Changing a nanobody against Hfq

The target is the bacterial RNA-binding protein Hfq: MQDPFLNTLRREKVPVTVFLVNGIKLQGVITSFDNYCLLLKNSVTQLVFKHAISTVMPSRNIHTGDEHHRDERPAPRSESSAPKDKE

The starting nanobody, numbered sequentially along its chain: QVQLVETGGGLVQTGGSLRLSCKASGRTSSIAVMGWFRQAPGKERDFVAKIIFALDSTTYADSVKGRFTISRDNASNMVYLLMNNLKPEDTAVYYCAASLVARINGTGPSDFQYWGQGTQVTVSS

A model of the two together, with the target as the first chain:
């Protein structure tokens, strides 16, 4: 059973900040997930259990398929958030 | 919070065996990886072995491959290090380590968030 929010982040390769329950934050792109685990990639590949995650904060606004506002929009980082060279 | 406590260290003769245990307590269901490091006097803390829970994947330092085995028991929140054919160069304080983040290829101390107090292993000639 896939979370529509996570699936959108993975499919669109949205950079995210993942906050863990112990206060650590990770940054990267979600490359895969299942019911229990999530893989997050930047220069390295990291695996975390979903239940170790307190918050997933996208770097930009996303539009999920159900349009309900479970919106965890972070302010985009100023220069890295400019969406310019989409194909 | 996660707390780790090592047991099973001691004095053993060359060629002997020991089994180290690490008990995790606290928020243990969130732990993605556990492992063992060791530190001899005056030396850096060196990687020994790790196990990534979701993948059941084990990794060993070259110096211990074939002699050491890391394993876990989900029912008791225990991770073990079975050390066979011990050598004097295996003498060190052995530390259990854990993290909520399993860096797939990570074998450095900075890849682990929680540490035990250590247990002494001494291998005599």
């Amino acid at each position: 059973m896939q979370d529509p929010f996570l699936n959108t982040l993975r499919r669109e390769k949205v950079p995210v900040t993942v906050f863990l329950v112990n206060g650590i934050k990770l940054q990267g792109v979600i490359t895969s997930f299942d019911n229990y685990c999530l893989l997050l990639k930047n220069s390295v590949t990291q695996l975390v259990f979903k239940h170790a995650i307190s918050t997933v904060m996208p770097s930009r606004n996303i539009h999920t398929g159900d349009e309900h506002h479970r919106d965890e929009r972070p302010a985009p980082r100023s220069e890295s958030s400019a969406p310019k060279d989409k194909e | 919070q996660v707390q780790l406590v090592e047991t099973g260290g001691g004095l053993v003769q060359t060629g002997g065996s020991l089994r180290l245990s690490c008990k995790a307590s606290g928020r243990t269901s969130s732990i993605a990886v556990m492992g063992w490091f060791r530190q001899a006097p005056g030396k850096e803390r060196d990687f020994v072995a790790k196990i990534i829970f979701a993948l059941d994947s084990t990794t060993y330092a070259d110096s211990v491959k074939g002699r050491f085995t890391i394993s876990r028991d989900n029912a008791s929140n225990m991770v073990y290090l079975l050390m066979n054919n011990l050598k004097p160069e295996d003498t060190a304080v052995y530390y259990c380590a854990a993290s909520l983040v399993a860096r797939i290829n990570g074998t450095g101390p900075s890849d682990f968030q929680y540490w035990g107090q250590g247990t002494q292993v001494t291998v005599s000639s």

All structures and effects on binding here come from computation rather than measurement.

What happens with alanine in place of Leu100, a nanobody CDR3 residue that rests against Hfq's Asn22? Predicted affinity decreases sharply from that of the starting design, the first template. No reliable bound arrangement emerges, perhaps because a methyl group cannot cover the surface that leucine does.

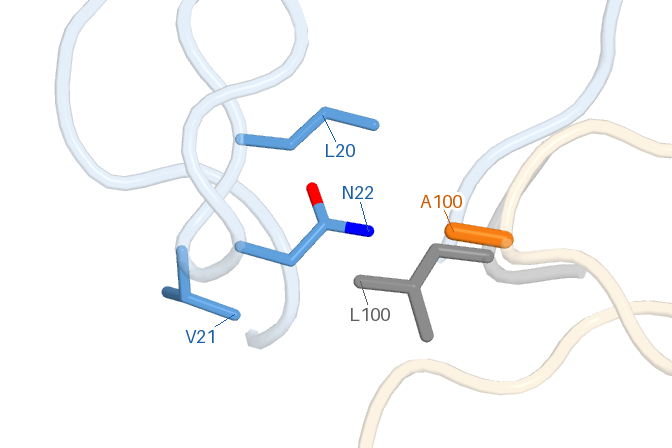
Alanine in place of Leu100, overlaid on the earlier pose near Hfq's Leu20, Val21 and Asn22, with the old side chain gray, the new one orange and target residues blue. The close-ups each come from a single predicted structure, whose polar contacts are dashed; only those that persist from model to model count as bonds in the text.

How does the nanobody fare with threonine in place of Met34, a CDR1 residue without steady target contact? The change is predicted to improve binding, and this design becomes the template. Threonine makes no lasting contact either, so any benefit is probably indirect, possibly through how the loops are supported.

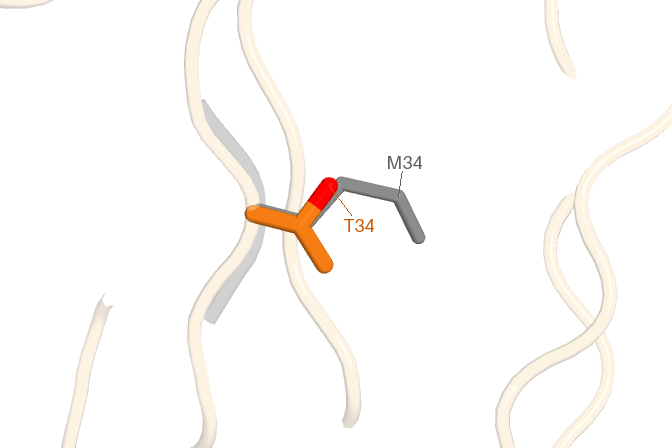
Threonine in place of Met34, with no target residue close enough to draw.

What does glutamine do in place of the nanobody's Leu100, which lies against Hfq's Asn22? It scores far below the template, and the complex cannot be placed with confidence. Although an amide could in principle hydrogen-bond to asparagine, leucine's nonpolar bulk seems to matter more.

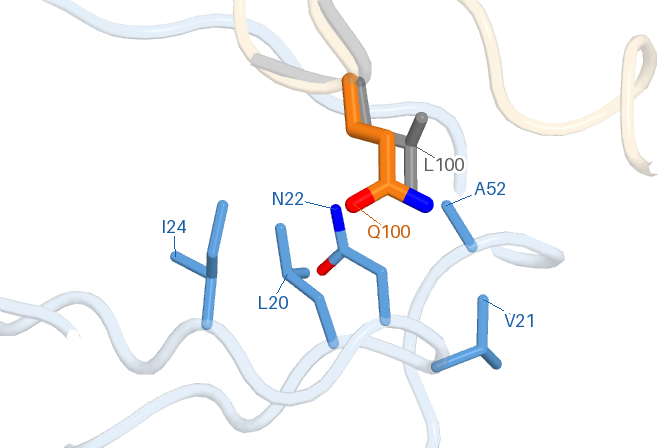
Glutamine in place of Leu100, overlaid on the earlier pose near Hfq's Val21, Asn22 and Ile24.

What follows from glutamate in place of Ala32, where CDR1 meets Hfq's Phe49? This is computed to be strongly unfavorable, leaving the binding position uncertain. A longer, charged side chain is probably hard to accommodate against an aromatic ring.

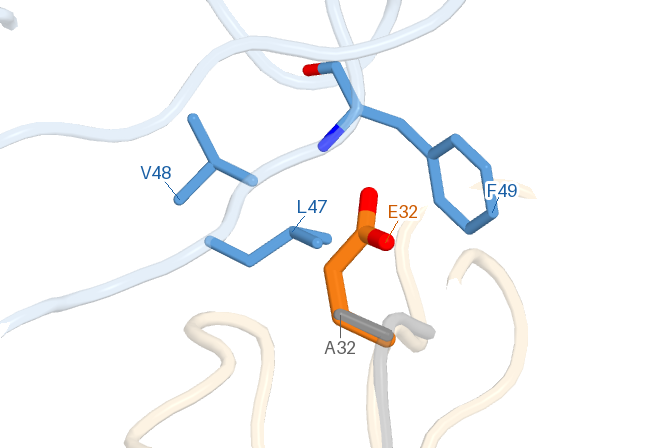
Glutamate in place of Ala32, overlaid on the earlier pose near Hfq's Leu47, Val48 and Phe49.

What about leucine in place of Ile31, a CDR1 residue that only grazes Hfq's Phe49? Predicted affinity is much lower, and no dependable complex is found. So faint a contact does not explain the loss, though moving the side chain's branch point may disturb the loop.

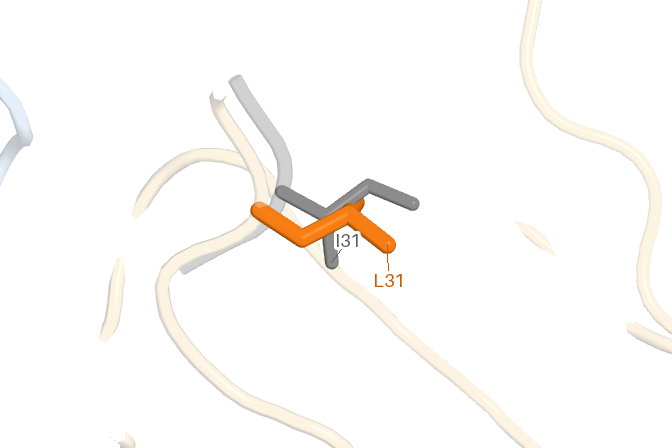
Leucine in place of Ile31, with no target residue near enough to show.

What is the effect of histidine in place of CDR1's Ser29, whose backbone hydrogen-bonds to Hfq's His51? The design scores about level with the template, which keeps its serine. The backbone bond persists and the new ring leans on His51, apparently adding little.

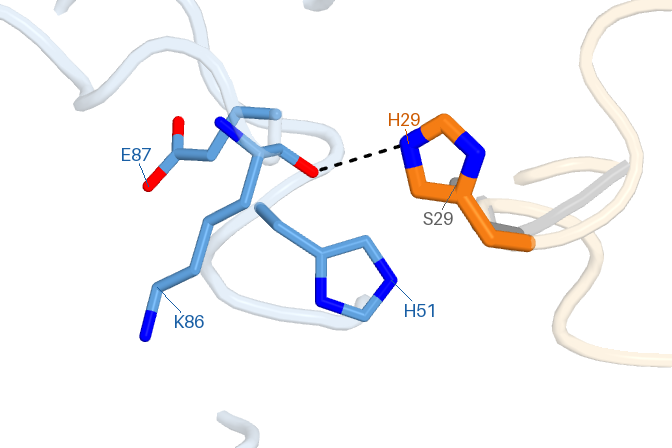
Histidine in place of Ser29, with Hfq's His51, Lys86 and Glu87.

How does proline behave in place of Leu100, the CDR3 residue touching Hfq's Asn22? It is predicted to impair binding severely, with no credible docking. Proline offers less nonpolar reach than leucine and also constrains the backbone, and either could be responsible.

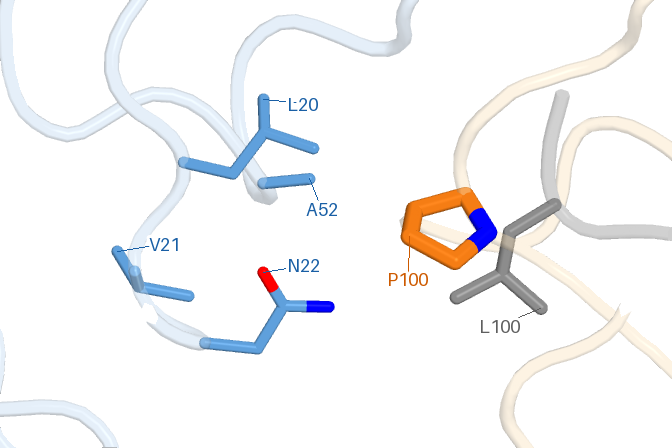
Proline in place of Leu100, with Hfq's Leu20, Val21, Asn22 and Ala52.

What comes of tryptophan in place of CDR3's Tyr114, which hydrogen-bonds to Hfq's Asn22? Predicted affinity decreases steeply, and the nanobody's placement becomes unreliable. Tryptophan is aromatic too, but it is bulkier and lacks the hydroxyl that likely makes the bond.

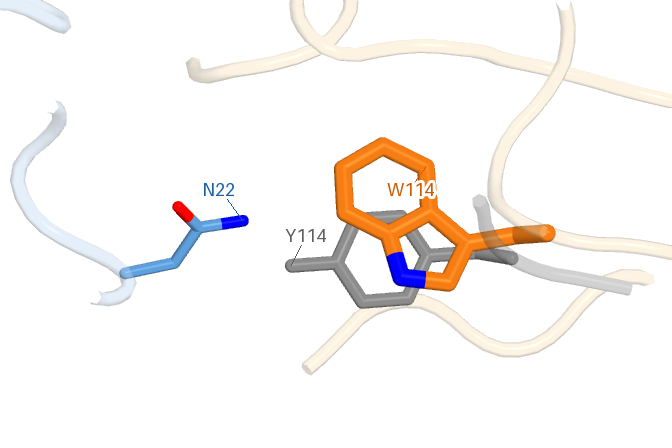
Tryptophan in place of Tyr114, beside Hfq's Asn22.

What happens with aspartate in place of Asn105, a CDR3 residue with no lasting hold on Hfq? Predicted affinity increases, and the change joins Thr34 in the template. Aspartate adds negative charge in nearly the same shape but has no steady target contact either, so the contacts leave the gain unexplained.

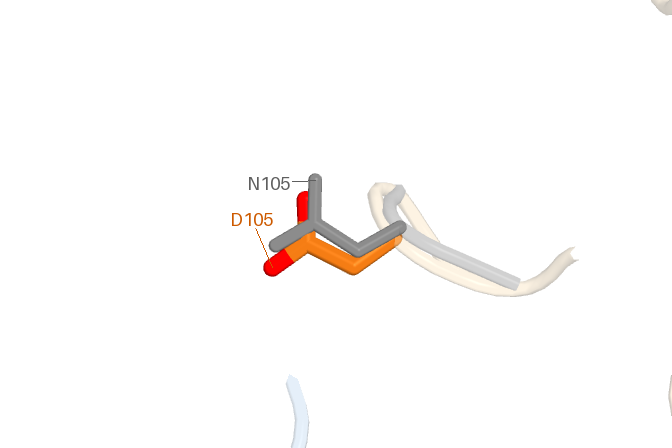
Aspartate in place of Asn105, with no target residue within drawing range.

How does threonine fare in place of Ala54, a CDR2 residue nestled against Hfq's Cys37, Leu47 and Phe49? It scores below the template. Only the contact with Phe49 survives, which suggests that a larger, more polar side chain cannot settle as closely into this hydrophobic patch.

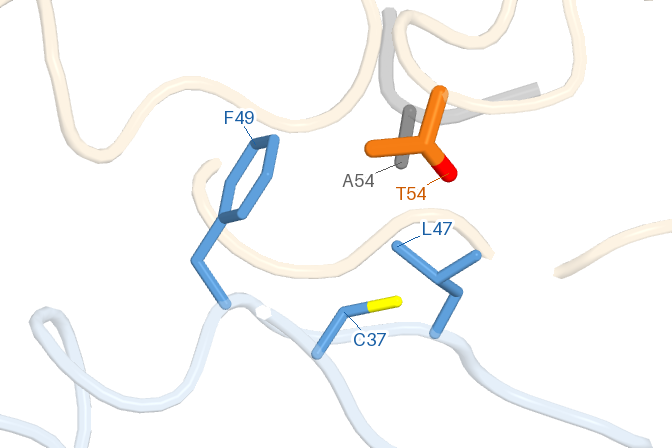
Threonine in place of Ala54, with Hfq's Cys37, Leu47 and Phe49.

What does asparagine do in place of the nanobody's Leu100, next to Hfq's Asn22? The change is computed to be highly unfavorable and yields no trustworthy complex. Asparagine roughly resembles leucine in shape, so its polarity is the likely problem, as with glutamine.

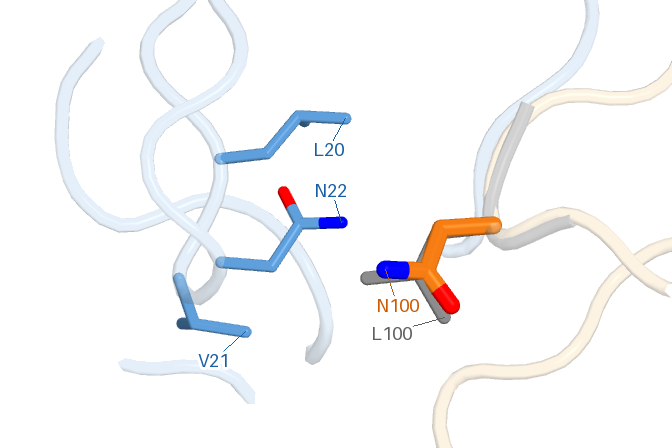
Asparagine in place of Leu100, overlaid on the earlier pose near Hfq's Leu20, Val21 and Asn22.

What about valine in place of CDR3's Ile104, which lies against Hfq's Thr45 and shares a backbone hydrogen bond with it? Predicted affinity is lower than the template's. Both interactions remain, so the contacts offer no clear cause, although the shorter side chain may bury less surface.

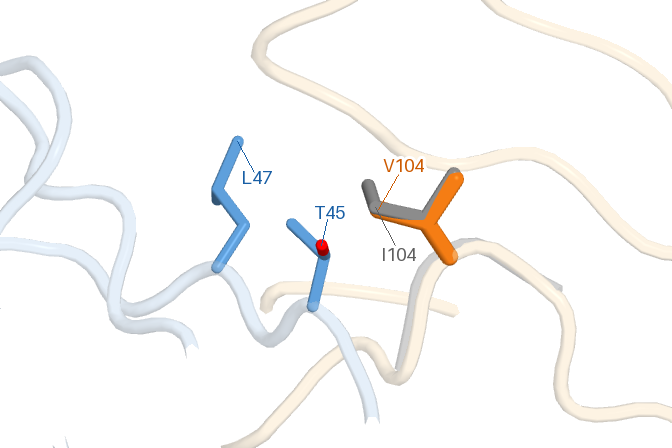
Valine in place of Ile104, with Hfq's Thr45 and Leu47.

What follows from glutamine in place of the nanobody's Tyr114, a hydrogen-bond partner of Hfq's Asn22? This is predicted to impair binding, though less than tryptophan does. Glutamine holds no steady contact, and the nanobody's Arg27 also stops resting on Hfq's Val21. Tyrosine may suit the site by holding a polar tip at the right distance on a rigid ring.

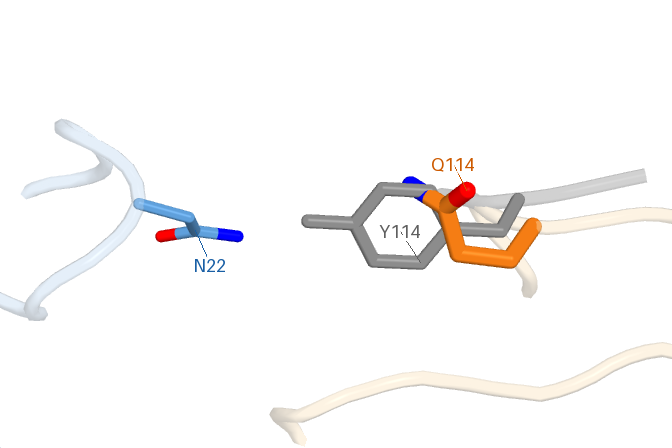
Glutamine in place of Tyr114, beside Hfq's Asn22.

What is the effect of leucine in place of Val101, where CDR3 sits against Hfq's Leu26, Gln46 and Val48? The design scores far below the template, without a convincing bound position. Both side chains are hydrophobic, so the site probably needs valine's compact shape.

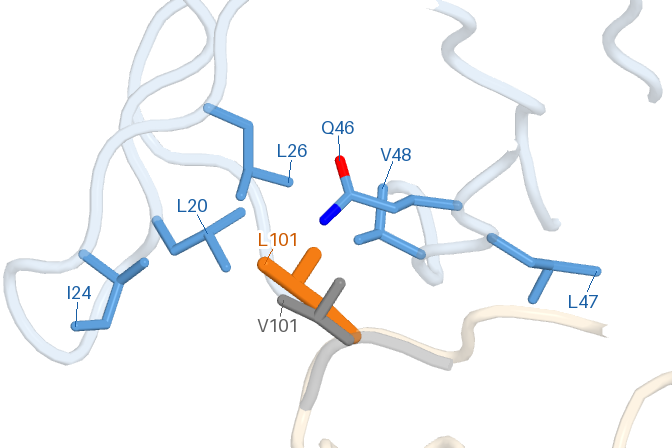
Leucine in place of Val101, overlaid on the earlier pose near Hfq's Leu26, Gln46 and Val48.

How does threonine behave in place of CDR3's Arg103, which touches Hfq's Val44? Predicted affinity is higher, and the template takes up this change alongside Thr34 and Asp105. The Val44 contact is kept. A short, branched side chain may serve it with less flexibility, and threonine also favors the extended backbone with which the neighboring residues pair with Hfq's strand.

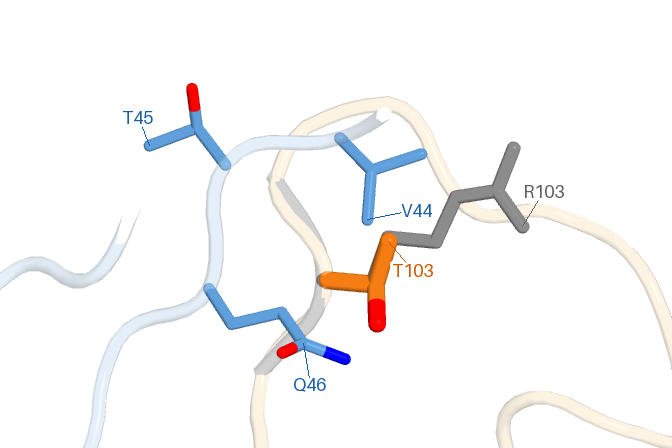
Threonine in place of Arg103, with Hfq's Val44, Thr45 and Gln46.

What comes of phenylalanine in place of the nanobody's Leu100, against Hfq's Asn22? Predicted affinity is essentially unchanged, and leucine stays in the template. The ring touches Hfq's Val21 as well as Asn22. Taken with the alanine, proline and amide trials, this suggests that the position needs a large hydrophobic side chain.

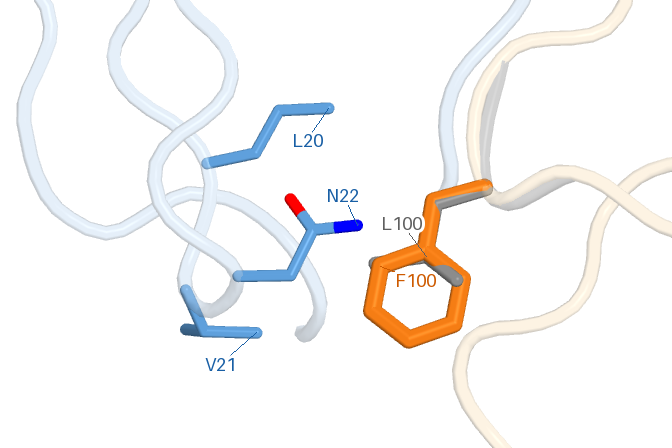
Phenylalanine in place of Leu100, with Hfq's Leu20, Val21 and Asn22.

What happens with lysine in place of Ser29, the CDR1 residue bonded through its backbone to Hfq's His51? The change is computed to be about neutral and is not carried forward. That bond holds, presumably because it needs no particular side chain, while the nanobody's Arg27 loses its hydrogen bond to the backbone of Hfq's Val21.

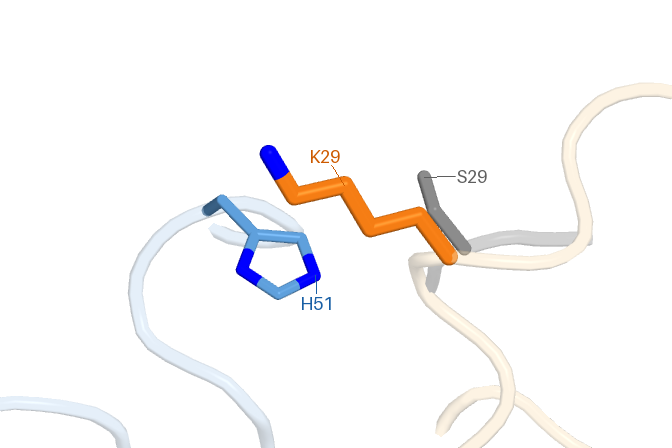
Lysine in place of Ser29, beside Hfq's His51.

What does proline do in place of the nanobody's Ser29, with its backbone bond to Hfq's His51? It scores about the same as the template, which stays as it is. Arg27 of the nanobody again loses its bond to Hfq's Val21, but the His51 bond survives. Since proline has no backbone NH, the carbonyl oxygen presumably makes it.

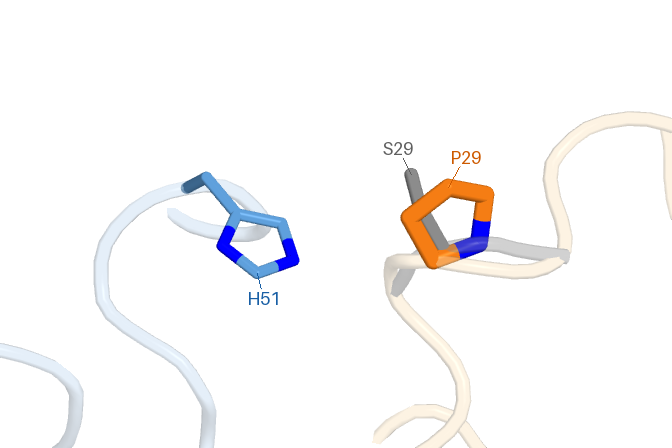
Proline in place of Ser29, beside Hfq's His51.

The best design overall has threonine in place of Met34, threonine in place of Arg103 and aspartate in place of Asn105. Its interface is modelled with confidence, and its predicted affinity is much higher than at the start: QVQLVETGGGLVQTGGSLRLSCKASGRTSSIAVTGWFRQAPGKERDFVAKIIFALDSTTYADSVKGRFTISRDNASNMVYLLMNNLKPEDTAVYYCAASLVATIDGTGPSDFQYWGQGTQVTVSS

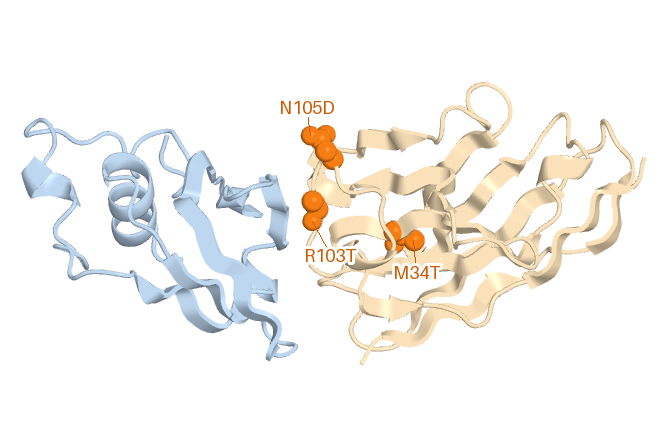
The whole final complex, with Hfq pale blue, the nanobody pale orange and the side chains that differ from the start as orange spheres.

So what does Hfq want from a binder? The predictions favor a CDR3 that runs along its strand, with the nanobody's Ala102 and Ile104 making backbone hydrogen bonds to Hfq's Leu47 and Thr45. Along this stretch they prefer compact valine at 101, threonine over arginine at 103 and isoleucine over valine at 104. Around Hfq's Asn22, they favor leucine or phenylalanine at nanobody position 100 and tyrosine at 114, with the nanobody's Gln113 also hydrogen-bonding there.

Against Hfq's Leu47 and Phe49, the predictions favor keeping the nanobody's small Ala32 and Ala54. Its position 29 meets Hfq's His51 through the backbone and tolerates varied side chains. Nanobody residues with little or no target contact count too, with isoleucine preferred at 31, threonine at 34 and aspartate at 105. What the predictions advise avoiding in the nanobody is a small or polar residue at 100, added bulk at 101, larger polar or charged groups at 32 and 54, and tryptophan or glutamine at 114.